# Side-chain replacements in a minibinder against a DUF4178 domain-containing protein

The surface covered by the binder combined exposed aromatic rings with mostly acidic side chains, spread over the strands and loops of a DUF4178 domain-containing protein from Micromonosporaceae. The binder, a helical chain of 69 residues, met it mainly through its second and fourth helices. All structures and outcomes described here were computed, and none was checked by experiment.

Target sequence: MDMLIGCRLAAVTRLAWHWPGDPVDLTTGPVHLVVDDGRGLLFDGRSDWSLTIVPTDPGDEGWRSAYDYGYDGGRWVGRDASGEEPFASVIAGVLSGWNPEHDEVGQLVGGTLHVGDRAVRLGLWEGEVISYAAGRG

Starting binder sequence: LEKEIKKIVEENYSNVKVFKKVIKRLVKENPDEVELIKELLSKFVEDVKGKIKEEDLEDIRKFIKSLGQ

Folding the sequences together gives this model.
């Protein structure tokens, strides 16, 4: 995380699980952030509502392979989320900080990403990543 | 139901994220069978111990415990 402070947020990709015949849930799912030199961070959740953060190297799409699997027509659908709230309000801004949130046993459960004078809060709902604009956070 | 759960475990144990989505759909389709589904999953998931990372196995165990809550 600290190595990306000072870089511009260049792109955001989100993944959503989709069963045929159901609407795509655009409010939950993994978040992949890429800064202007191509380095990234993949945010995902676990069943205990803990947040995982995995760095990704410039030009390496290998992180996508975990989501290339489907079953009975269901699959992960990736999309450019740079134009979606809350990320649309912070795209092209400079990463200025990360404030992790831990639960009472020290488990990472979310955090606030600071981009310029704005912020995006990442959290979990039923083990899936959720995101929303944070006011002064 | 037992055969279907065994098949789901055998086919998806190596991809925890898909496994969870398949099981969530099964529970949604069989809301009165949640405790039986949990029992059968717990049984069959032990058959893949040593075939996947311990971290992933523990995540699956926590997932099974969370069903119906």
């Amino acid at each position: 995380m600290d190595m990306l402070i000072g870089c511009r947020l260049a792109a955001v990709t989100r993944l959503a699980w989709h069963w045929p015949g159901d609407p795509v849930d655009l409010t939950t799912g993994p978040v992949h952030l890429v800064v202007d030199d191509g380095r990234g961070l993949l945010f995902d959740g676990r069943s205990d509502w803990s947040l995982t953060i995995v760095p990704t190297d410039p030009g390496d799409e290998g992180w996508r392979s975990a989501y290339d699997y489907g079953y009975d027509g269901g699959r992960w659908v990736g999309r450019d989320a740079s134009g979606e709230e809350p990320f649309a309000s912070v795209i092209a801004g400079v990463l200025s900080g990360w404030n992790p949130e831990h639960d009472e046993v020290g488990q990472l459960v979310g955090g606030t990403l600071h981009v310029g004078d704005r912020a995006v809060r990442l959290g979990l709902w039923e083990g899936e990543v959720i995101s929303y604009a944070a006011g002064r956070g | 139901l037992e055969k279907e759960i065994k098949k789901i475990v055998e086919e998806n144990y190596s991809n925890v994220k898909v496994f969870k989505k398949v099981i969530k759909r099964l529970v949604k389709e069989n809301p009165d069978e949640v405790e039986l589904i949990k029992e059968l999953l717990s049984k069959f998931v032990e058959d893949v111990k040593g075939k996947i990372k311990e971290e992933d196995l523990e995540d699956i165990r926590k997932f099974i415990k969370s069903l119906g809550q």

Each round made replacements in the binder and was compared with the running best, initially the starting design.

## Round 1: arginine 25 to asparagine, glutamate 55 to tryptophan

Arg25, in helix 2, lay against target Trp19 and formed a salt bridge with target Asp72. Glu55, in helix 4, paired with target Arg46. The variant was predicted to bind worse and was set aside. It could not be placed reliably on the target, perhaps because neither neutral replacement could preserve a charge pair.

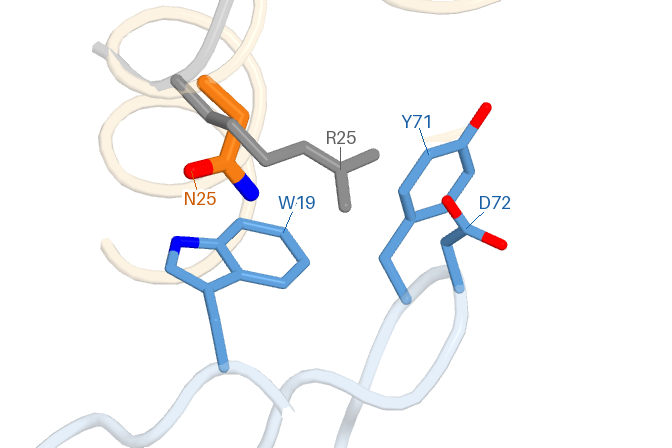
Arginine 25 to asparagine, overlaid on the earlier pose near Trp19, Tyr71 and Asp72, with the old side chain gray, the new one orange and target residues blue. These views use one predicted model apiece and draw its polar contacts as dashes; the description keeps to bonds found in a majority of the models.

## Round 2: lysine 21 to phenylalanine, lysine 62 to isoleucine, phenylalanine 63 to methionine

Lys21 rested on target Trp17 and Trp76 and paired with Glu128. In helix 4, Lys62 paired with target Asp48, while Phe63 grazed Ser47. The modelled interface improved, and this became the running best.

Phe21 packed against both tryptophans and Glu128, Ile62 made no lasting contact, and Met63 still only grazed Ser47. The binder shifted, and its Lys17 gained a salt bridge to target Glu128 and a hydrogen bond to the Gly45 backbone. A ring plausibly suited the tryptophans better than lysine, although no replacement was tested alone.

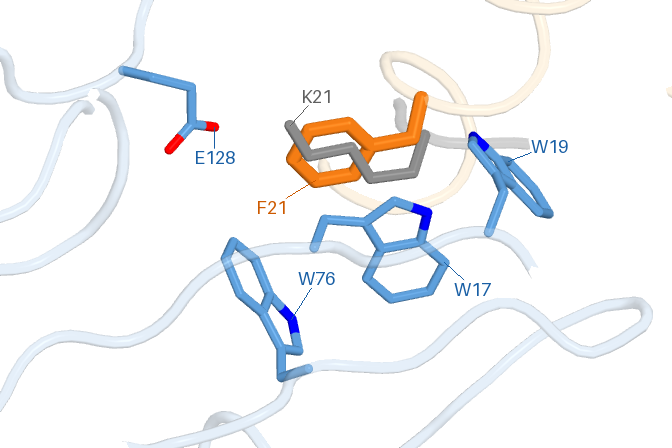
Lysine 21 to phenylalanine, with target Trp17, Trp19, Trp76 and Glu128.

## Round 3: phenylalanine 21 to proline, arginine 25 to phenylalanine

Phe21 sat on target Trp17 and Trp76, and Arg25, one helical turn along, reached Trp19 and Asp72. By the model, the variant was much less likely to bind, and it was dropped. Its position was uncertain. Proline may have distorted helix 2, and phenylalanine offered the aspartate no charge.

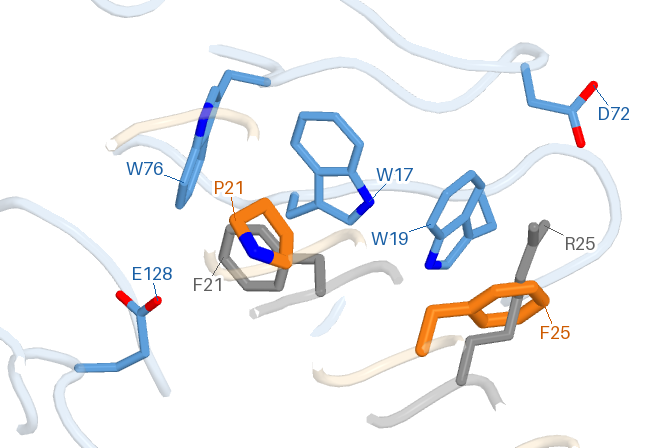
Phenylalanine 21 to proline and arginine 25 to phenylalanine, with target Trp17, Trp19, Asp72 and Trp76.

## Round 4: glutamate 11 to leucine, arginine 25 to isoleucine

Glu11, in helix 1, hydrogen-bonded to target Tyr71, and Arg25 paired with target Asp72. The replacements were predicted to be very harmful and were not kept. No dependable arrangement emerged, possibly because aliphatic side chains could sustain neither polar interaction.

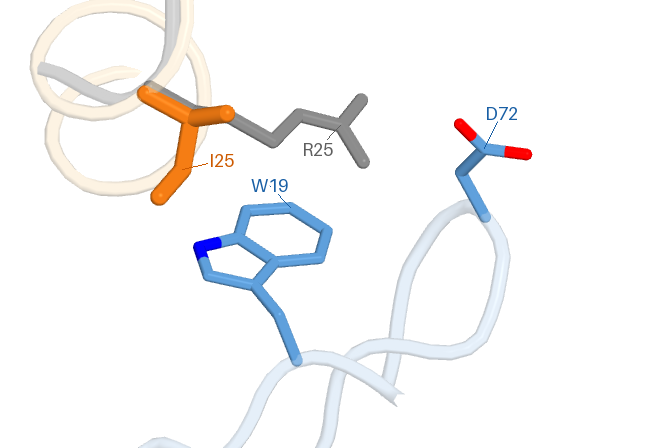
Arginine 25 to isoleucine, overlaid near target Trp19 and Asp72.

## Round 5: lysine 20 to arginine, phenylalanine 21 to isoleucine

Lys20 formed a salt bridge with target Glu128, beside Phe21 on the tryptophans. A far weaker binder was expected, so the running best stood. The binding geometry was unresolved. Arginine preserved the charge, casting some suspicion on the lost ring, though its bulkier tip may also have fitted poorly.

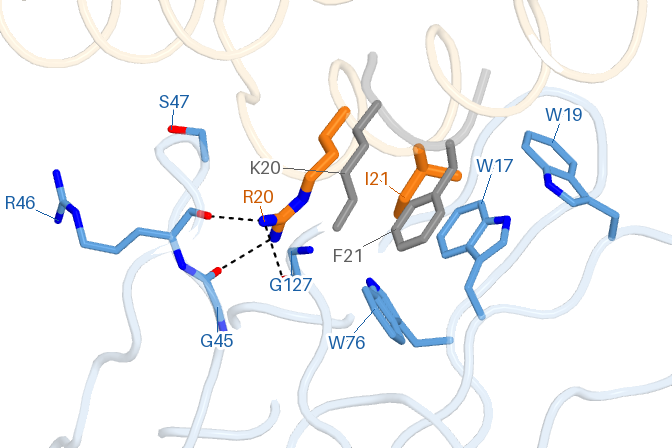
Lysine 20 to arginine and phenylalanine 21 to isoleucine, with target Trp17, Ser47, Trp76 and Gly127.

## Round 6: asparagine 12 to tryptophan, arginine 25 to leucine

Asn12, in helix 1, hydrogen-bonded to target Tyr71, while Arg25 spanned target Trp19 and Asp72. Predicted binding was much worse, and the variant was discarded. It had no trustworthy placement. Leucine could not pair with the aspartate, and tryptophan may have crowded the tyrosine.

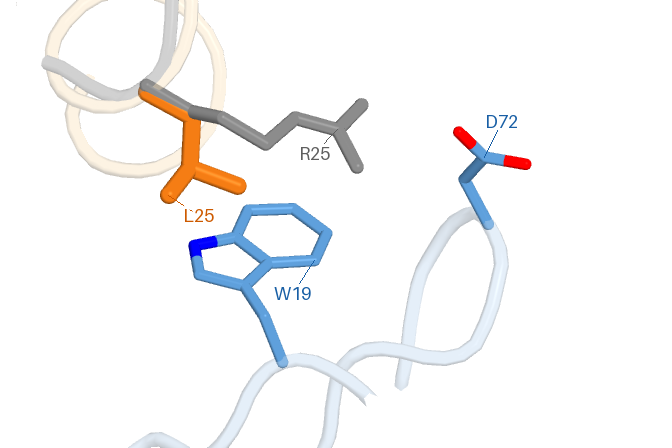
Arginine 25 to leucine, overlaid near target Trp19 and Asp72.

## Round 7: asparagine 12 to alanine, serine 66 to aspartate

Asn12 bonded to target Tyr71, and Ser66, in helix 4, touched target Trp49. This design was more likely to bind, by the model, and took over as the running best. Ala12 had no persistent contact and Asp66 only brushed Trp49, while binder Lys17 gained a hydrogen bond to the target Gly127 backbone. The replacements' own contacts did not explain the gain, though alanine may have stabilised its helix.

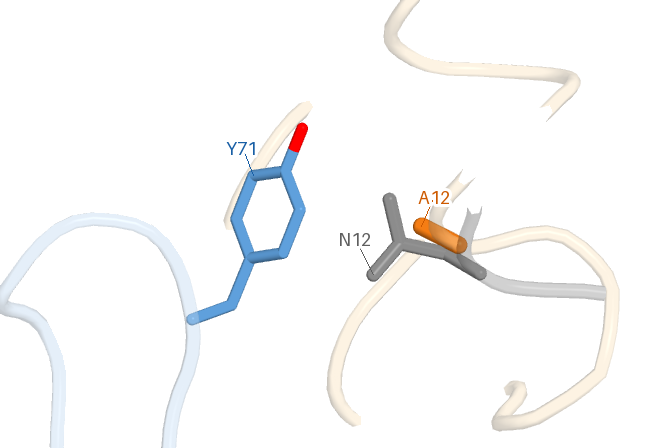
Asparagine 12 to alanine, with target Tyr71.

## Round 8: valine 18 to isoleucine, arginine 25 to tyrosine

Val18, in helix 2, lay against target Tyr69 and Tyr71, and Arg25 against Trp19 and Asp72. The modelled interface deteriorated sharply, and neither replacement was retained. The binder found no convincing position. Since isoleucine was a conservative change, the lost arginine seemed the likelier cause.

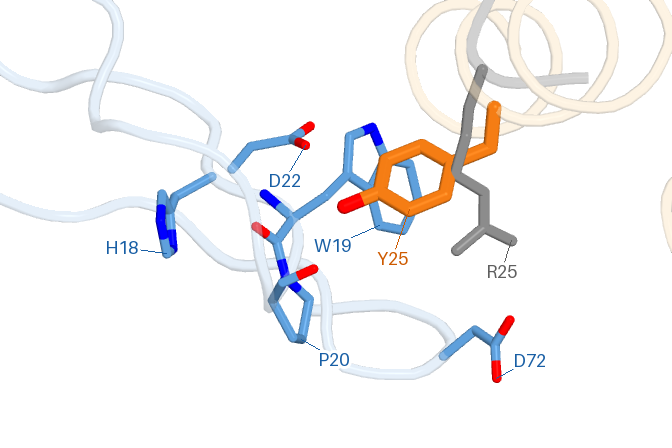
Arginine 25 to tyrosine, overlaid near target Trp19, Asp22 and Asp72.

## Round 9: phenylalanine 21 to lysine, methionine 63 to phenylalanine

Phe21 covered target Trp17 and Trp76, and Met63 skimmed target Ser47. Restoring both starting residues was predicted to be very harmful, and the running best was unchanged.

Lys21 touched the tryptophans and paired with Glu128 again, while binder Lys17 lost its links to target Glu128 and Gly127. With position 63 marginal either way, the result suggested that a ring at 21 was worth more than a charge that competed with Lys17.

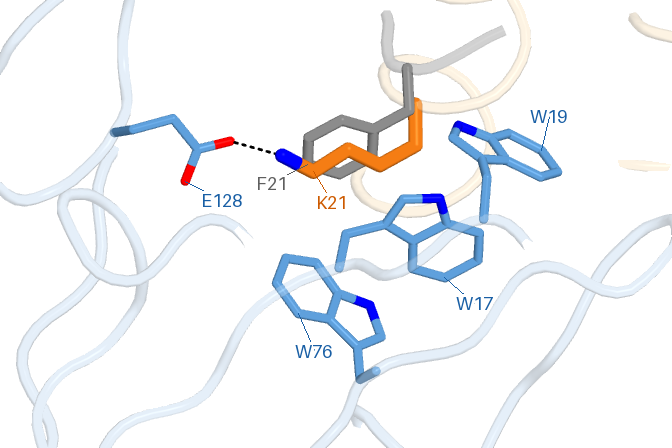
Phenylalanine 21 to lysine, with target Trp17, Trp19, Trp76 and Glu128.

## Round 10: arginine 25 to methionine, aspartate 66 to lysine

Arg25 contacted target Trp19 and Asp72, whereas Asp66 hardly reached target Trp49. The variant, expected to be a much weaker binder, was rejected. Its contacts could not be assigned. Methionine offered much of arginine's length without its charge, hinting that reach was insufficient, although the charge reversal at 66 may have contributed.

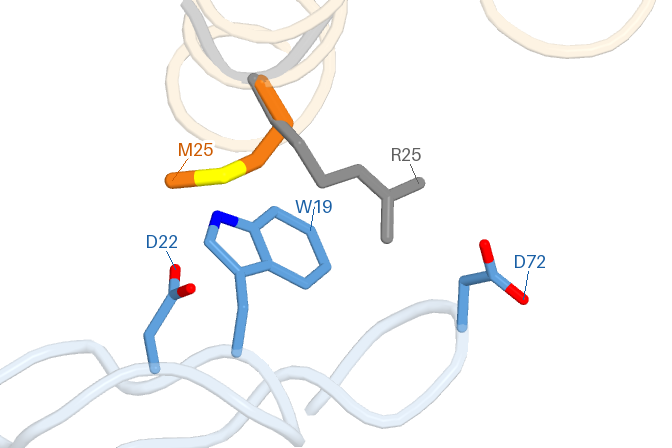
Arginine 25 to methionine, overlaid near target Trp19, Asp22 and Asp72.

## Round 11: valine 16 to tyrosine, phenylalanine 21 to lysine, valine 22 to tyrosine

Along helix 2, Val16 touched target Ser47, Phe21 the tryptophans, and Val22 Trp19 and Tyr71. The model made binding far less likely, and the set was abandoned. No clear binding mode remained. Besides the loss of the ring at 21, tyrosines may have been too large for the spaces the valines filled.

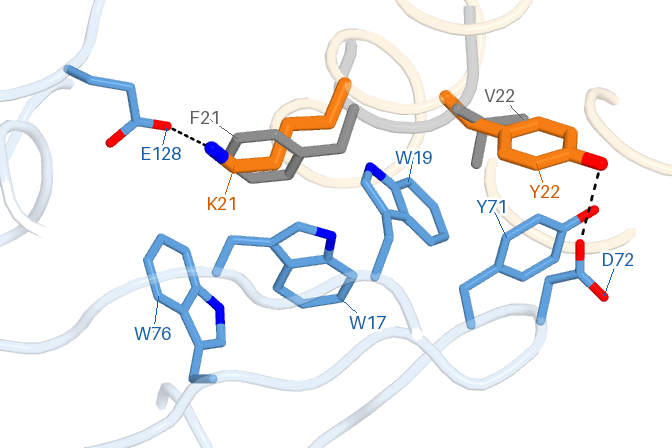
Phenylalanine 21 to lysine and valine 22 to tyrosine, with target Trp17, Trp19, Tyr71 and Trp76.

## Round 12: lysine 20 to glutamate, phenylalanine 21 to threonine

Lys20 bonded to target Glu128 and the Glu126 backbone, next to Phe21 on the tryptophans. This pair was predicted to bind much worse and went no further. The binder sat differently, with Glu20 engaging target Arg46 and Ser47, and Thr21 touching Trp17 and hydrogen-bonding to Tyr69. Repulsion from Glu128 and lost aromatic packing may have displaced it.

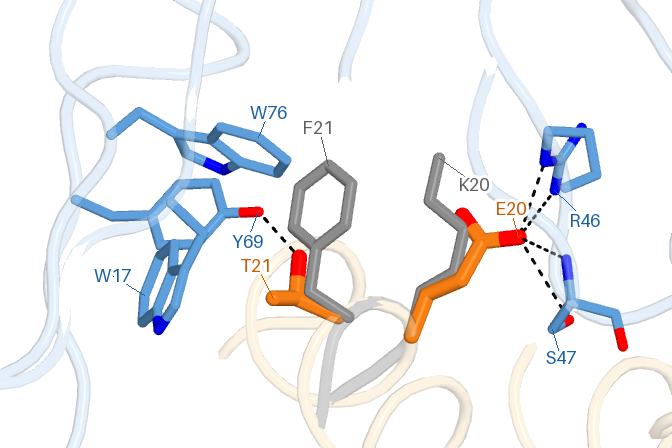
Lysine 20 to glutamate and phenylalanine 21 to threonine, with the old binder overlaid on the new pose near target Trp17, Arg46, Ser47 and Tyr69.

## Round 13: glutamate 11 to phenylalanine, lysine 20 to glycine, phenylalanine 21 to proline

Glu11 bonded to target Tyr71, Lys20 to Glu126 and Glu128, and Phe21 packed on Trp17 and Trp76. A steep deterioration of the modelled interface left the running best in place. The complex was poorly defined. Adjacent glycine and proline probably weakened helix 2 as well as removing its contacts.

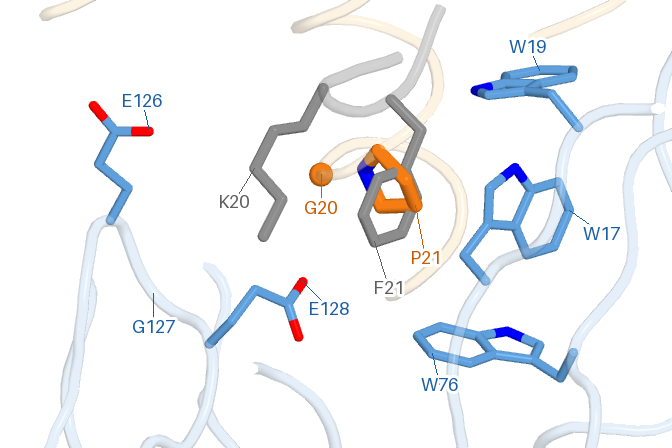
Phenylalanine 21 to proline and lysine 20 to glycine, with target Trp17, Trp76, Glu126 and Glu128.

## Round 14: lysine 17 to tyrosine, lysine 20 to arginine

Lys17 paired with target Asp44 and Glu128 and bonded to the backbone at Gly45 and Gly127. Lys20 shared Glu128. The design was expected to bind far more weakly and was not pursued. Its placement was unreliable. Tyrosine probably could not replace a compact positive group among these oxygens, though arginine 20 again remained a suspect.

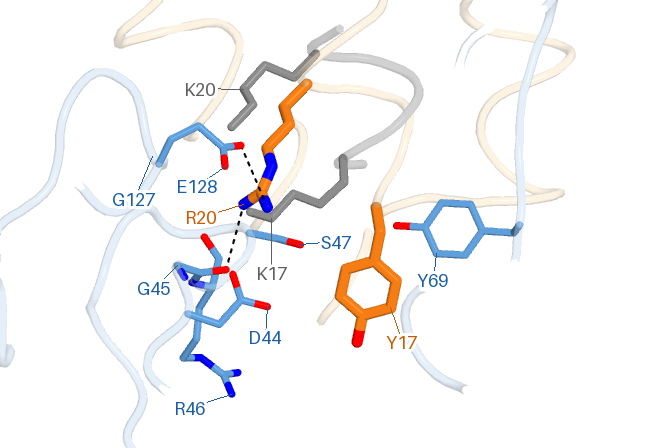
Lysine 20 to arginine and lysine 17 to tyrosine, with target Asp44, Gly45, Gly127 and Glu128.

## Round 15: phenylalanine 21 to leucine, lysine 24 to tyrosine, arginine 25 to leucine

Phe21 lay on the target tryptophans, while Lys24 and Arg25 paired with target Glu126 and Asp72, respectively. Together the replacements were predicted to be highly harmful, and none was adopted. The model settled on no credible position, plausibly because helix 2 lost both its ring and positive charge facing an acidic surface.

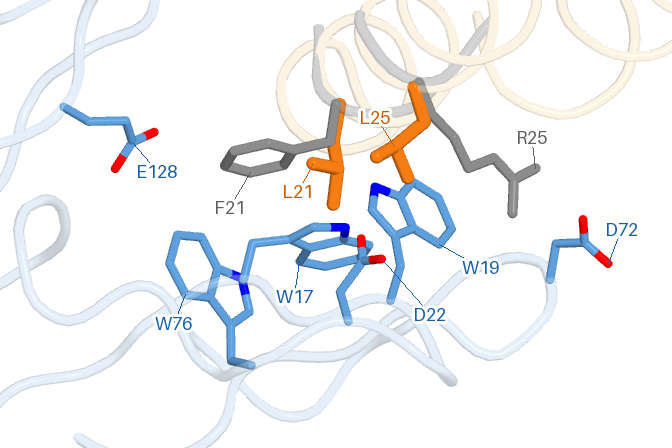
Phenylalanine 21 to leucine and arginine 25 to leucine, overlaid near target Trp17, Trp19, Asp72 and Trp76.

## Round 16: glutamate 11 to tyrosine, asparagine 15 to tryptophan, arginine 25 to methionine

Glu11 bonded to target Tyr71, loop residue Asn15 touched Tyr69, and Arg25 paired with Asp72. Binding became much less likely in the model, so the running best remained. The arrangement was again indeterminate. Added rings near the target tyrosines apparently did not make up for the lost polar contacts.

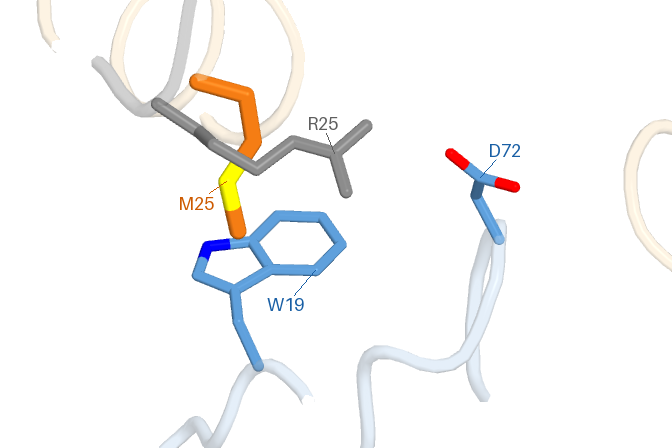
Arginine 25 to methionine, overlaid near target Trp19 and Asp72.

## Round 17: valine 18 to methionine, methionine 63 to glutamate

Val18 contacted target Tyr69 and Tyr71, and Met63 scarcely met target Ser47. The variant was predicted to bind better and became the running best.

Met18 kept both tyrosine contacts. Glu63 hydrogen-bonded to target Ser47, while binder Asp59 lost a hydrogen bond to that serine. Flexible methionine may have fitted the rings better, and glutamate supplied an acceptor for the hydroxyl, but their contributions were not separated.

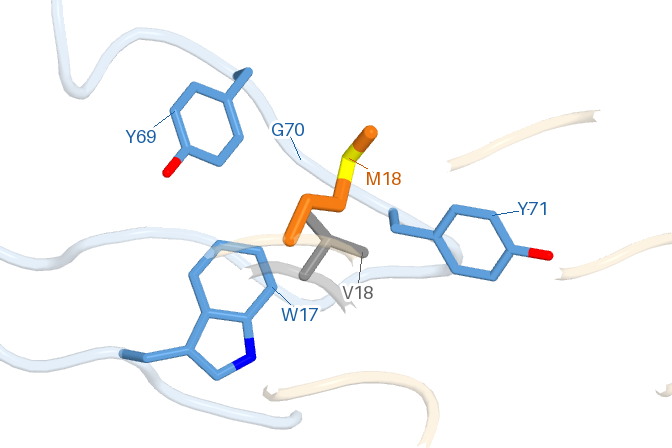
Valine 18 to methionine, with target Trp17, Tyr69, Gly70 and Tyr71.

## The resulting design and the target's preferences

The best design came from round 17 and carried Ala12, Met18, Phe21, Ile62, Glu63 and Asp66. It was expected to be a far stronger binder than the starting design, and its interface was modelled with confidence.

Final binder sequence: LEKEIKKIVEEAYSNVKMFKFVIKRLVKENPDEVELIKELLSKFVEDVKGKIKEEDLEDIRIEIKDLGQ

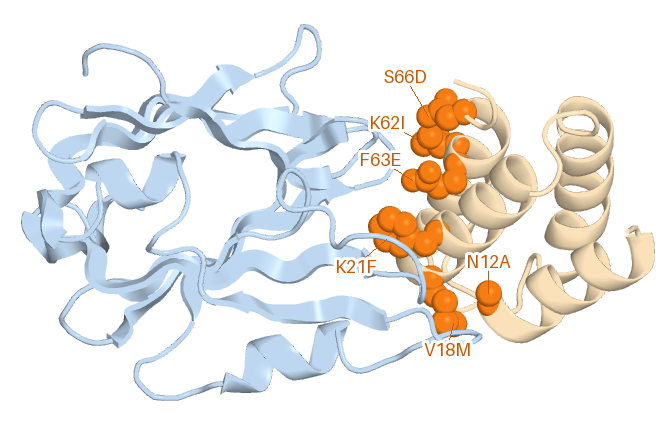
The final complex, with the target pale blue, the binder pale orange and side chains that differ from the start as orange spheres.

The predictions favored a helix 2 with hydrophobic side chains on the target's rings: phenylalanine at 21 on Trp17 and Trp76, methionine at 18 on Tyr69 and Tyr71, and valine at 22 on Trp19 and Tyr71. Around these, they favored lysines at 17, 20 and 24 for target Asp44, Glu128 and Glu126, and arginine at 25 for Trp19 and Asp72. Polar Glu11 and Asn15 bonded to the target tyrosines. On helix 4, acidic residues at 55, 59 and 63 suited target Arg46 and Ser47, beside the packing of Ile62.

The models argued against exchanging the positive residues of helix 2 for neutral or acidic ones, giving up the ring at 21, placing proline or glycine in that helix, or adding bulky aromatics around the site. Every variant lacking Arg25 or giving up Phe21 was predicted to bind worse, but each carried other replacements, so these preferences remained inferences from recurring patterns.